# Mutating an antibody against a DUF2937 family protein

The target is a DUF2937 family protein from a Candidatus Pacearchaeota archaeon: MESETELIGVNEENRSKGKNLSDIIERVEWRCRLAIRGFVGTVVGTLGTFAAMTYNYDVAQPLYRELDALQQQRAVVEQDYRALQRTAEEAGLESEAVTRKRERLGEKLEAIEARASDIKRTIAEVESPPLFPTSVLGGLTALSFAVSIYSLWRIKREIESYRAQ

The starting antibody Fv, with heavy and light chains each numbered sequentially: VH: EVQLVESGGGLVQPKGSLKLSCAASGFTFSSNVMNWVRQAPGKGLEWVARISDSESKGVTYYADSVKDRFTISRDDSQSMLYLQMNNLKTEDTAMYYCVRTHDYYWGQGTSVTVSS VL: DIQMTQSPASLSASVGETVTITCRASGNILGPVAWFQQKQGKSPQLLVYNTRFLKDGVPSRFSGSGSGTQYSLKINSLQPEDFGSYYCQHHYYVRWTFGGGTKLEIK

Here is the predicted structure of the unmutated complex.
Amino acid sequence: MESETELIGVNEENRSKGKNLSDIIERVEWRCRLAIRGFVGTVVGTLGTFAAMTYNYDVAQPLYRELDALQQQRAVVEQDYRALQRTAEEAGLESEAVTRKRERLGEKLEAIEARASDIKRTIAEVESPPLFPTSVLGGLTALSFAVSIYSLWRIKREIESYRAQ
Amino acid sequence: EVQLVESGGGLVQPKGSLKLSCAASGFTFSSNVMNWVRQAPGKGLEWVARISDSESKGVTYYADSVKDRFTISRDDSQSMLYLQMNNLKTEDTAMYYCVRTHDYYWGQGTSVTVSS
Amino acid sequence: DIQMTQSPASLSASVGETVTITCRASGNILGPVAWFQQKQGKSPQLLVYNTRFLKDGVPSRFSGSGSGTQYSLKINSLQPEDFGSYYCQHHYYVRWTFGGGTKLEIK
């Protein structure tokens, strides 16, 4: 009689411990999945941000190189224009040939400035991506990181609580 | 003798259109860069537009105040310079002069009045 | 962009006087300054090209000078036929810029 009652009490204690451990394992598994999702979100967000920044750089670099080349070309043509003006002033006479050359240099300078203006506008469009996609991606990345850290901290507390039993 | 004779001016209502002409003679028109310059009544001179010679393929340039509303053109076979003026405003009221770039030879002008 | 500020806007003088009209450029200037005379009811006529050179037939009492950002037209010993309006002009590449004008009137 005493032996049967003692056996029944031991079995209920073991079943209760089994239920507590199963519940803890289930919570730990769920938090591990959440931590993994947060880590994946952080990695994807970081790579997406990097890819967007690399694309803008690749598109804009040739435009900056052309702009620099145009500015160097402008400087050379402008020097020729100034030299022509100085020579014409010293000679005291403006022939039809001098006037035509001045007109052609002026037209070339105007074309260079028009092309440079087009490039500057294109650079402004490329380098001003909508702030919303970048800001949103950064925010989601930060949230994903926070979820991972919080989930790992919760797992630690669950384990510590179980061990103190 | 070099001559530049403008014509086609007149009275027009706001948002209307008008086409000015400049008949050139006494020089090789196709080898000369041409301009339009205007002068509002009692005001100073304002450059309007330029069209290059045949060597530069007749490329055109405009003052900001008339860009997209005015079109300068030339017909080298007839020695004619044109200014098509669209979407006219009261501030476009002026005497319009045809001017040869190389020696600043001015025509006599044609009067345009934009008034309701 | 470059602007030409012309002064004075109006000027009264007597026959025989000497007057000076000034144009000032607002910045980087390429090429020289031209000066035009406009008599009432007429089209402008070139007086001075390339800063200091007189067009053929212009009296020697006219003279142009200047460099950098400041340019002047001087008229010595004014004559009755010199009264009218005067404009300076500079072109920036292909674009022409005129001064505001000076009306020269008989005193």

Every structure and binding outcome here is computed, and none has been measured.

## Heavy T101→G, light G31→L and light F53→Y

Heavy T101 grazes target E103, light G31 brushes target Y81 and Q85, and light F53 rests against target E89 and G92. Do glycine, leucine and tyrosine in their places make a better predicted binder?

No, a worse one, so the starting antibody remains the parent sequence. The design has no reliably modelled placement on the target, and no single mutation can be blamed.

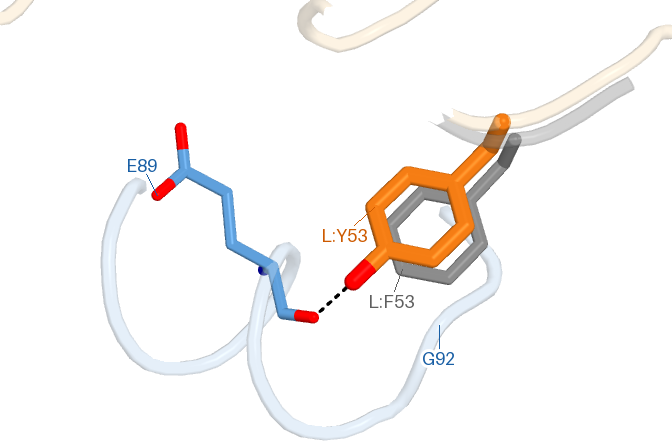
Light F53→Y beside target E89 and G92, with the old side chain gray, the new one orange and target residues blue. The close-ups each come from a single predicted structure, whose polar contacts are dashed; the text follows the consensus of the predictions, so the two can differ.

## Light P32→H, Y93→N and V94→E

Light P32 just reaches target Q85. Light Y93 lies against target G106, L109 and E113, and light V94 against G106, E107 and E110 of the same helix. Do histidine, asparagine and glutamate here leave predicted affinity intact?

No, predicted affinity drops sharply, and no dependable complex emerges. A glutamate beside acidic target E107 and E110 could be repelled, though its effect is not isolated.

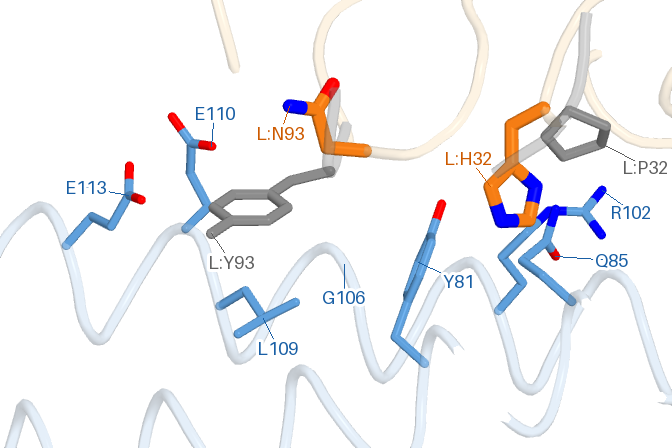
Light Y93→N and P32→H, overlaid on the parent's pose, with target Y81, Q85, R102, G106, L109, E110 and E113.

## Heavy R50→N, light F53→K and light Y93→V

Heavy R50 forms a salt bridge with target E107, while the rings of light F53 and Y93 sit by target G92 and L109, respectively. Does predicted binding rise when they become asparagine, lysine and valine?

No, it is predicted to fall steeply, and the antibody's placement becomes uncertain. Giving up a salt bridge and aromatic packing together probably removes too much support.

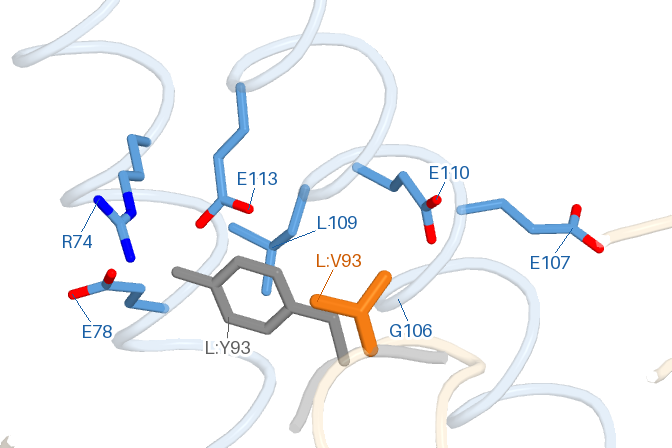
Light Y93→V among target residues including G106, L109, E110 and E113.

## Light F53→H

Histidine replaces light F53, which leans on target E89 and G92 where a helix gives way to a loop. Is it true that predicted binding would be unaffected?

Yes, essentially, and the parent sequence stays. The histidine still touches target G92 and hydrogen-bonds to the backbone of target E89, while light R52 loses its own bond to that backbone. The gain and loss may cancel.

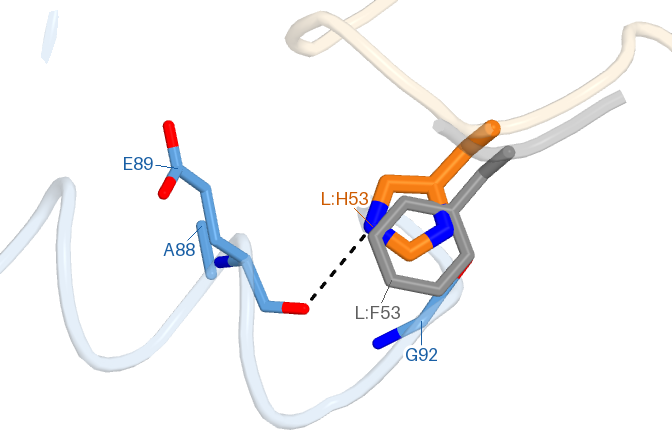
Light F53→H with target A88, E89 and G92.

## Heavy R50→H and light R52→Y

Heavy R50 pairs with target E107, and light R52 hydrogen-bonds to the backbone of target E89. Judge the design with histidine and tyrosine instead: does predicted binding drop?

Yes, it drops, with no trustworthy bound arrangement in the prediction. Both mutations remove positive charge near acidic parts of the target, which may weaken the attraction.

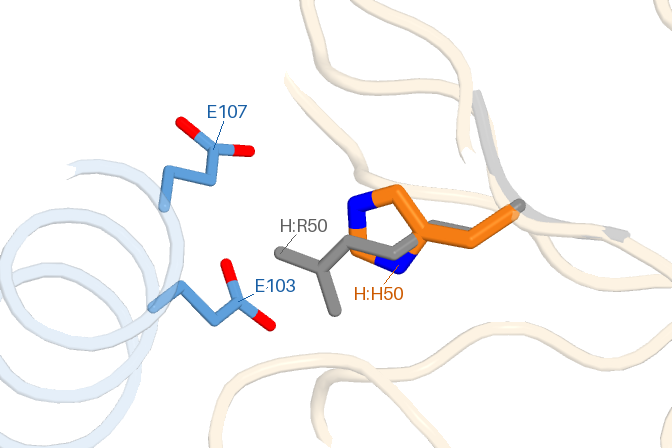
Heavy R50→H, overlaid on the parent's pose, with target E103 and E107.

## Light F53→N

A small polar amide replaces the light F53 ring that covers target E89 and G92. Does this make the antibody a better predicted binder?

No, it is about the same, and the mutation is not kept. The asparagine hydrogen-bonds to the backbone of target G92, as light R52 lets go of the target E89 backbone. Exposed backbone at this helix end apparently lets a polar group stand in for a ring.

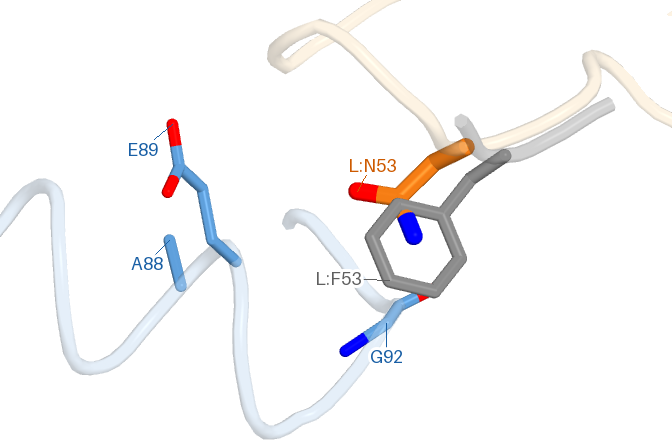
Light F53→N with target A88, E89 and G92.

## Heavy D53→K and light V94→N

Heavy D53 makes salt bridges with target R100 and R104, and light V94 nestles against target G106, E107 and E110. Does predicted affinity survive a change to lysine and asparagine?

No, predicted affinity drops, and the complex cannot be modelled with confidence. Pointing a lysine at arginines is a likely cause, although losing the valine's packing may also matter.

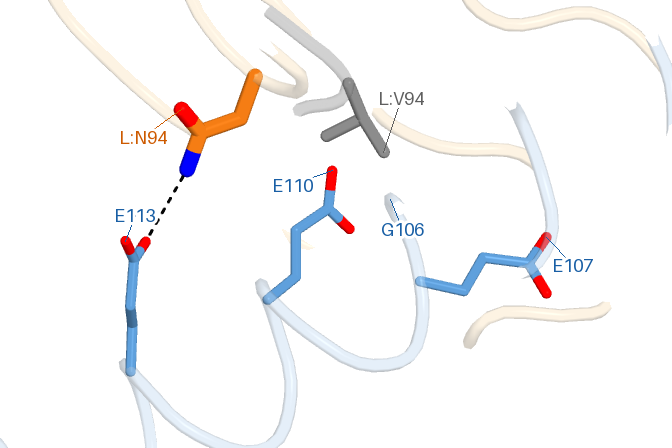
Light V94→N with target G106, E107, E110 and E113.

## Light N50→W and Y93→L

Light N50 sits loosely among target Q85, A88, E89 and E94, while light Y93 covers target G106, L109 and E113. Can you tell whether predicted binding rises with tryptophan and leucine there?

The prediction is that it falls, and no clear binding geometry emerges. Tryptophan may be too bulky for its site, or leucine may be a poor substitute for the flat tyrosine ring.

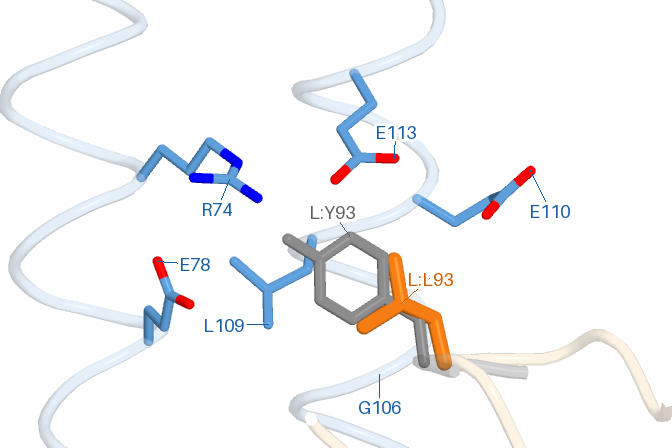
Light Y93→L among target residues including G106, L109, E110 and E113.

## Heavy H102→E and light F53→Y

Heavy H102 rests on target E96, and light F53 on target E89 and G92. Is it true that glutamate and tyrosine would leave predicted binding unaffected?

No, it is expected to drop. The tyrosine keeps the ring's contacts and adds hydrogen bonds to the backbone of target E89 and G92, but the glutamate lands near the negative charge of target E96. Repulsion is the likelier explanation, although light F53→Y is never tried alone.

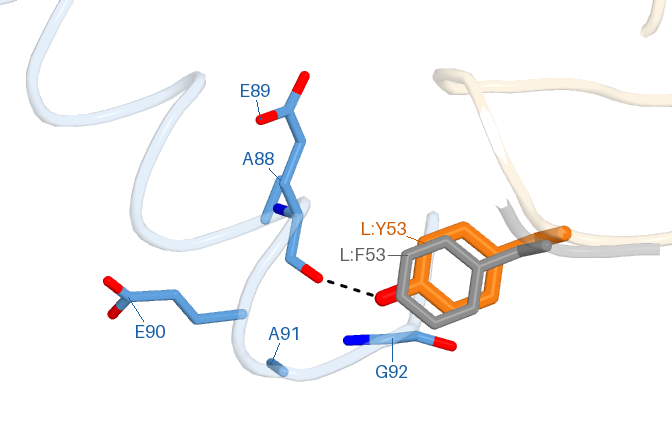
Light F53→Y with target A88, E89, E90, A91 and G92.

## Heavy S56→G and light L30→I

Heavy S56 hydrogen-bonds to target E107, and light L30 fits against target E78, Y81 and R82. Consider the design with glycine and isoleucine: does predicted binding drop?

No, predicted binding climbs, and this becomes the parent sequence. Isoleucine keeps the same neighbours, while glycine only skims target R104 and E107. Heavy R50 now presses against target E107 and gains a salt bridge to E103, though it also nears the positive target R104. Removing the serine may let that arginine settle differently, but neither mutation can be credited alone.

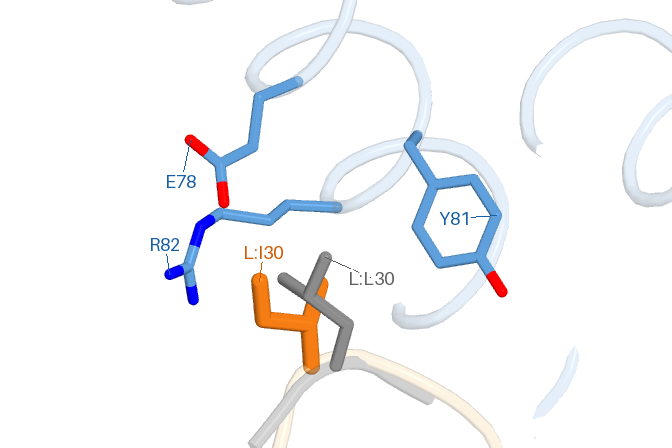
Light L30→I with target E78, Y81 and R82.

## Heavy S31→R and light I30→L

In the parent sequence, heavy S31 only brushes target R100, and light I30 lies against target E78, Y81 and R82. Do an arginine and a return to leucine make a better predicted binder?

No, it is much the same, and neither is kept. Leucine meets the same residues, the arginine sits close to the like-charged target R100, and light T51 gains a hydrogen bond to target E89. These effects may offset one another.

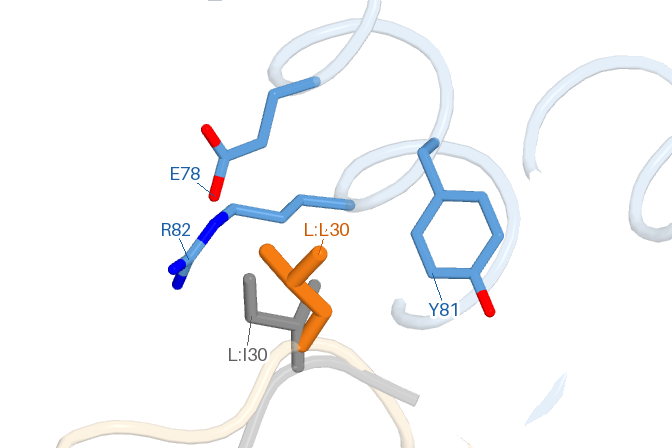
Light I30→L with target E78, Y81 and R82.

## Light H91→E

Light H91 now makes only glancing contact with target Y81 and E103. Does a glutamate here leave predicted affinity where it is?

No, predicted affinity actually increases, and the mutation joins the parent sequence. The glutamate forms a salt bridge with target R102, which probably explains the gain. Elsewhere, heavy S52 gains a hydrogen bond to target R104, and light R52 gains one to the backbone of target E90. Heavy R50 loses its recently acquired contacts, and heavy D53 comes near the like-charged target E103.

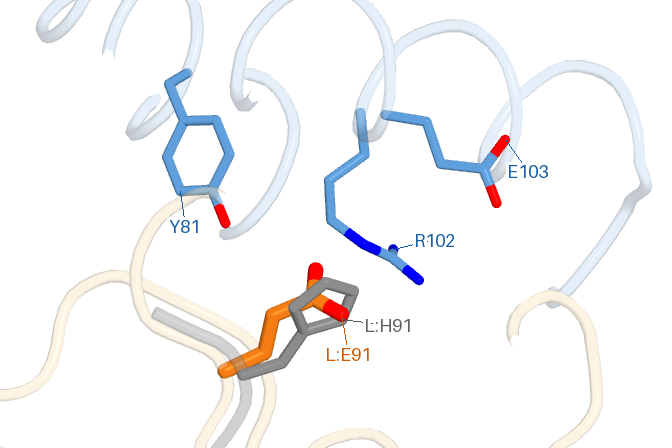
Light H91→E with target Y81, R102 and E103.

## Light N50→Y, T51→L and Y93→N

Light N50 hydrogen-bonds to target Q85 and E94 and leans on target E89, which light T51 just reaches. Light Y93 still covers target G106, L109 and E113. Does predicted binding rise with tyrosine, leucine and asparagine in their places?

No, it is predicted to fall despite new contacts. Light Y50 meets target A88 and hydrogen-bonds to T99, and light L51 rests on target E89. Light N93 touches target L109 and E110 and hydrogen-bonds to E110 and E113. These may not repay the loss of the light N50 bonds and the light Y93 ring.

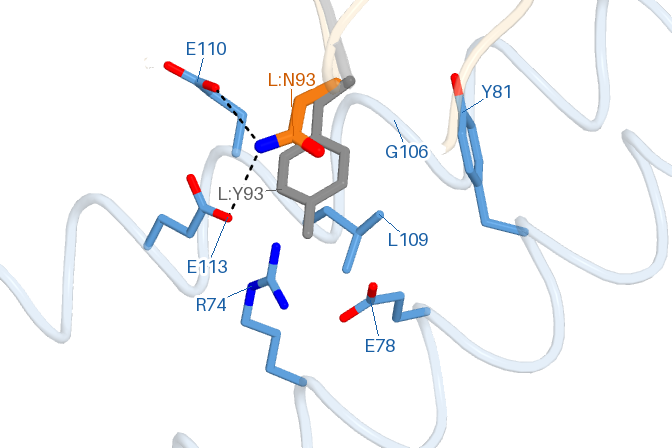
Light Y93→N among target residues including G106, L109, E110 and E113.

## Heavy H102→A

Heavy H102 lies against target E96 and T99. Is it true that trimming it to alanine would leave predicted binding unaffected?

Yes, essentially, and the parent sequence keeps its histidine. Alanine scarcely reaches target T99 and E103, so the ring's packing seems dispensable. This suggests that any harm from the earlier glutamate comes from its charge.

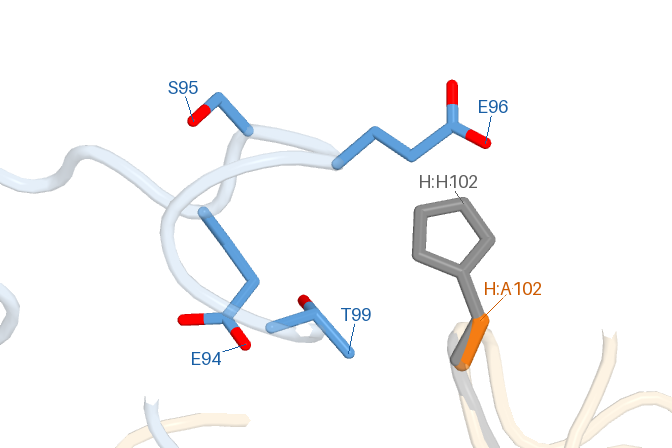
Heavy H102→A with target E94, S95, E96 and T99.

## Light R52→K and F53→N

Light R52 hydrogen-bonds to the backbone of target E89 and E90, while light F53 sits against target E89 and G92. Weigh up lysine and asparagine here: does predicted binding drop?

No, it holds steady in the prediction, and the parent sequence is unchanged. Lysine hardly touches target E89, but asparagine contacts target G92 and bonds to its backbone, which may compensate. Light R95 also gains packing against target E110, as light Y49 loses it against target E94.

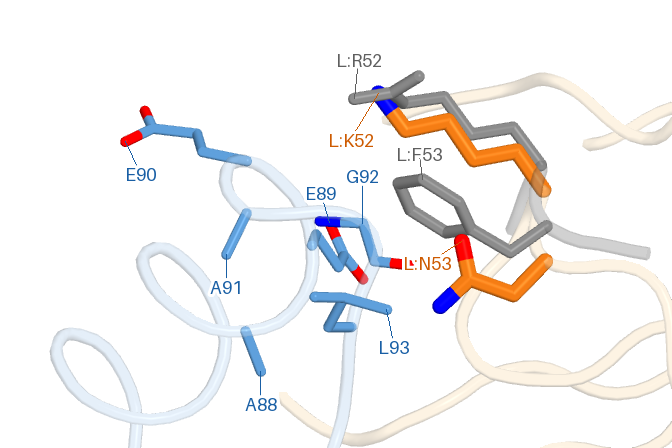
Light F53→N and R52→K with target residues A88 through L93.

## Light I30→F and Y49→T

Light I30 fits against target E78, Y81 and R82, and the framework residue light Y49 against target E94. Do phenylalanine and threonine make a better predicted binder?

No, it is about level, and neither is carried forward. Phenylalanine rests only on target R82, and threonine finds no lasting contact. Other contacts shift too, with light N50 moving onto target A88 and light Y93 reaching target Y81, which may make up for the losses.

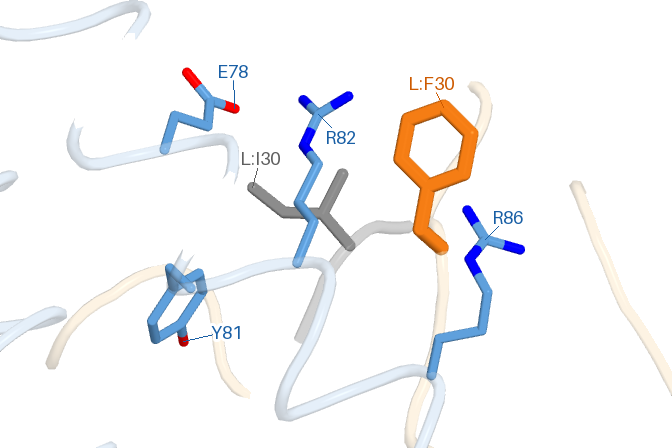
Light I30→F with target E78, Y81, R82 and R86.

## Heavy S31→D, heavy D103→N and light I29→L

Heavy S31 grazes target R100, while heavy D103 and light I29 have no consistent target contact. Do aspartate, asparagine and leucine leave predicted affinity unchanged?

No, predicted affinity increases, and all three are kept. Heavy D31 forms a salt bridge with target R100, heavy N103 brushes target E94, and light L29 still has no steady contact. Heavy H102 adds packing against target S95 and a hydrogen bond to T99. The salt bridge and the removal of a negative charge near target E94 are plausible reasons, but neither is isolated.

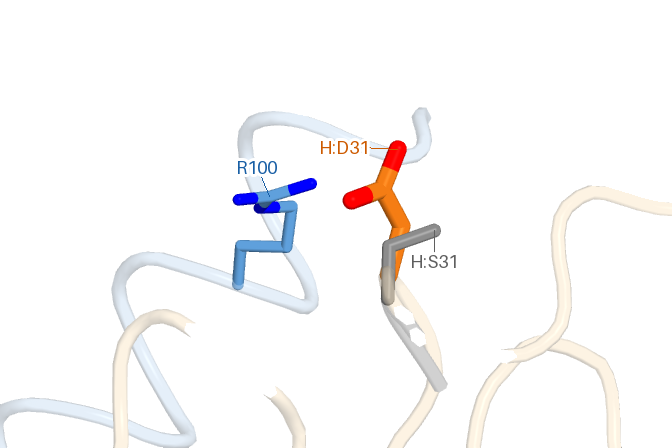
Heavy S31→D with target R100.

## The resulting antibody

The best design overall carries heavy S31→D, S56→G and D103→N with light I29→L, L30→I and H91→E. It is predicted to bind far better than the starting antibody, and its interface is modelled with confidence.

Its sequence is: VH: EVQLVESGGGLVQPKGSLKLSCAASGFTFSDNVMNWVRQAPGKGLEWVARISDSEGKGVTYYADSVKDRFTISRDDSQSMLYLQMNNLKTEDTAMYYCVRTHNYYWGQGTSVTVSS VL: DIQMTQSPASLSASVGETVTITCRASGNLIGPVAWFQQKQGKSPQLLVYNTRFLKDGVPSRFSGSGSGTQYSLKINSLQPEDFGSYYCQHEYYVRWTFGGGTKLEIK

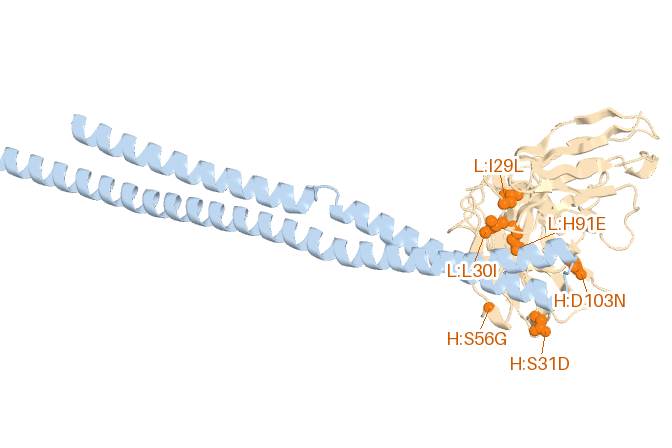
The whole final complex, with the target pale blue, the binder pale orange and side chains that differ from the start as orange spheres.

## What this target wants from a binder

The predictions favor charges matched locally along the target helix that runs through R100 to E113. Acidic heavy D31, D53 and E55 face target R100 and R104, while basic light R95 pairs with target E110. Glutamate at light 91 is the only mutation that improves predicted binding when tried alone, although its salt bridge to target R102 is not among the final model's main contacts.

For packing, they favor an aliphatic side chain at light 30 against target E78, Y81 and R82, though a design with phenylalanine holds level. Tyrosine at light 93 and valine at light 94 cover the target from G106 to E113, and a small polar asparagine at light 50 bonds to target Q85 and E94. Every design that replaces light N50, Y93 or V94, or heavy R50, fares worse, always alongside other mutations.

There is more freedom at light 53, which accepts histidine or asparagine, and at heavy 102, which accepts alanine. The predictions argue against a positive charge at heavy 53, a negative one at heavy 102 or light 94, and assuming that a new hydrogen bond will by itself improve a design.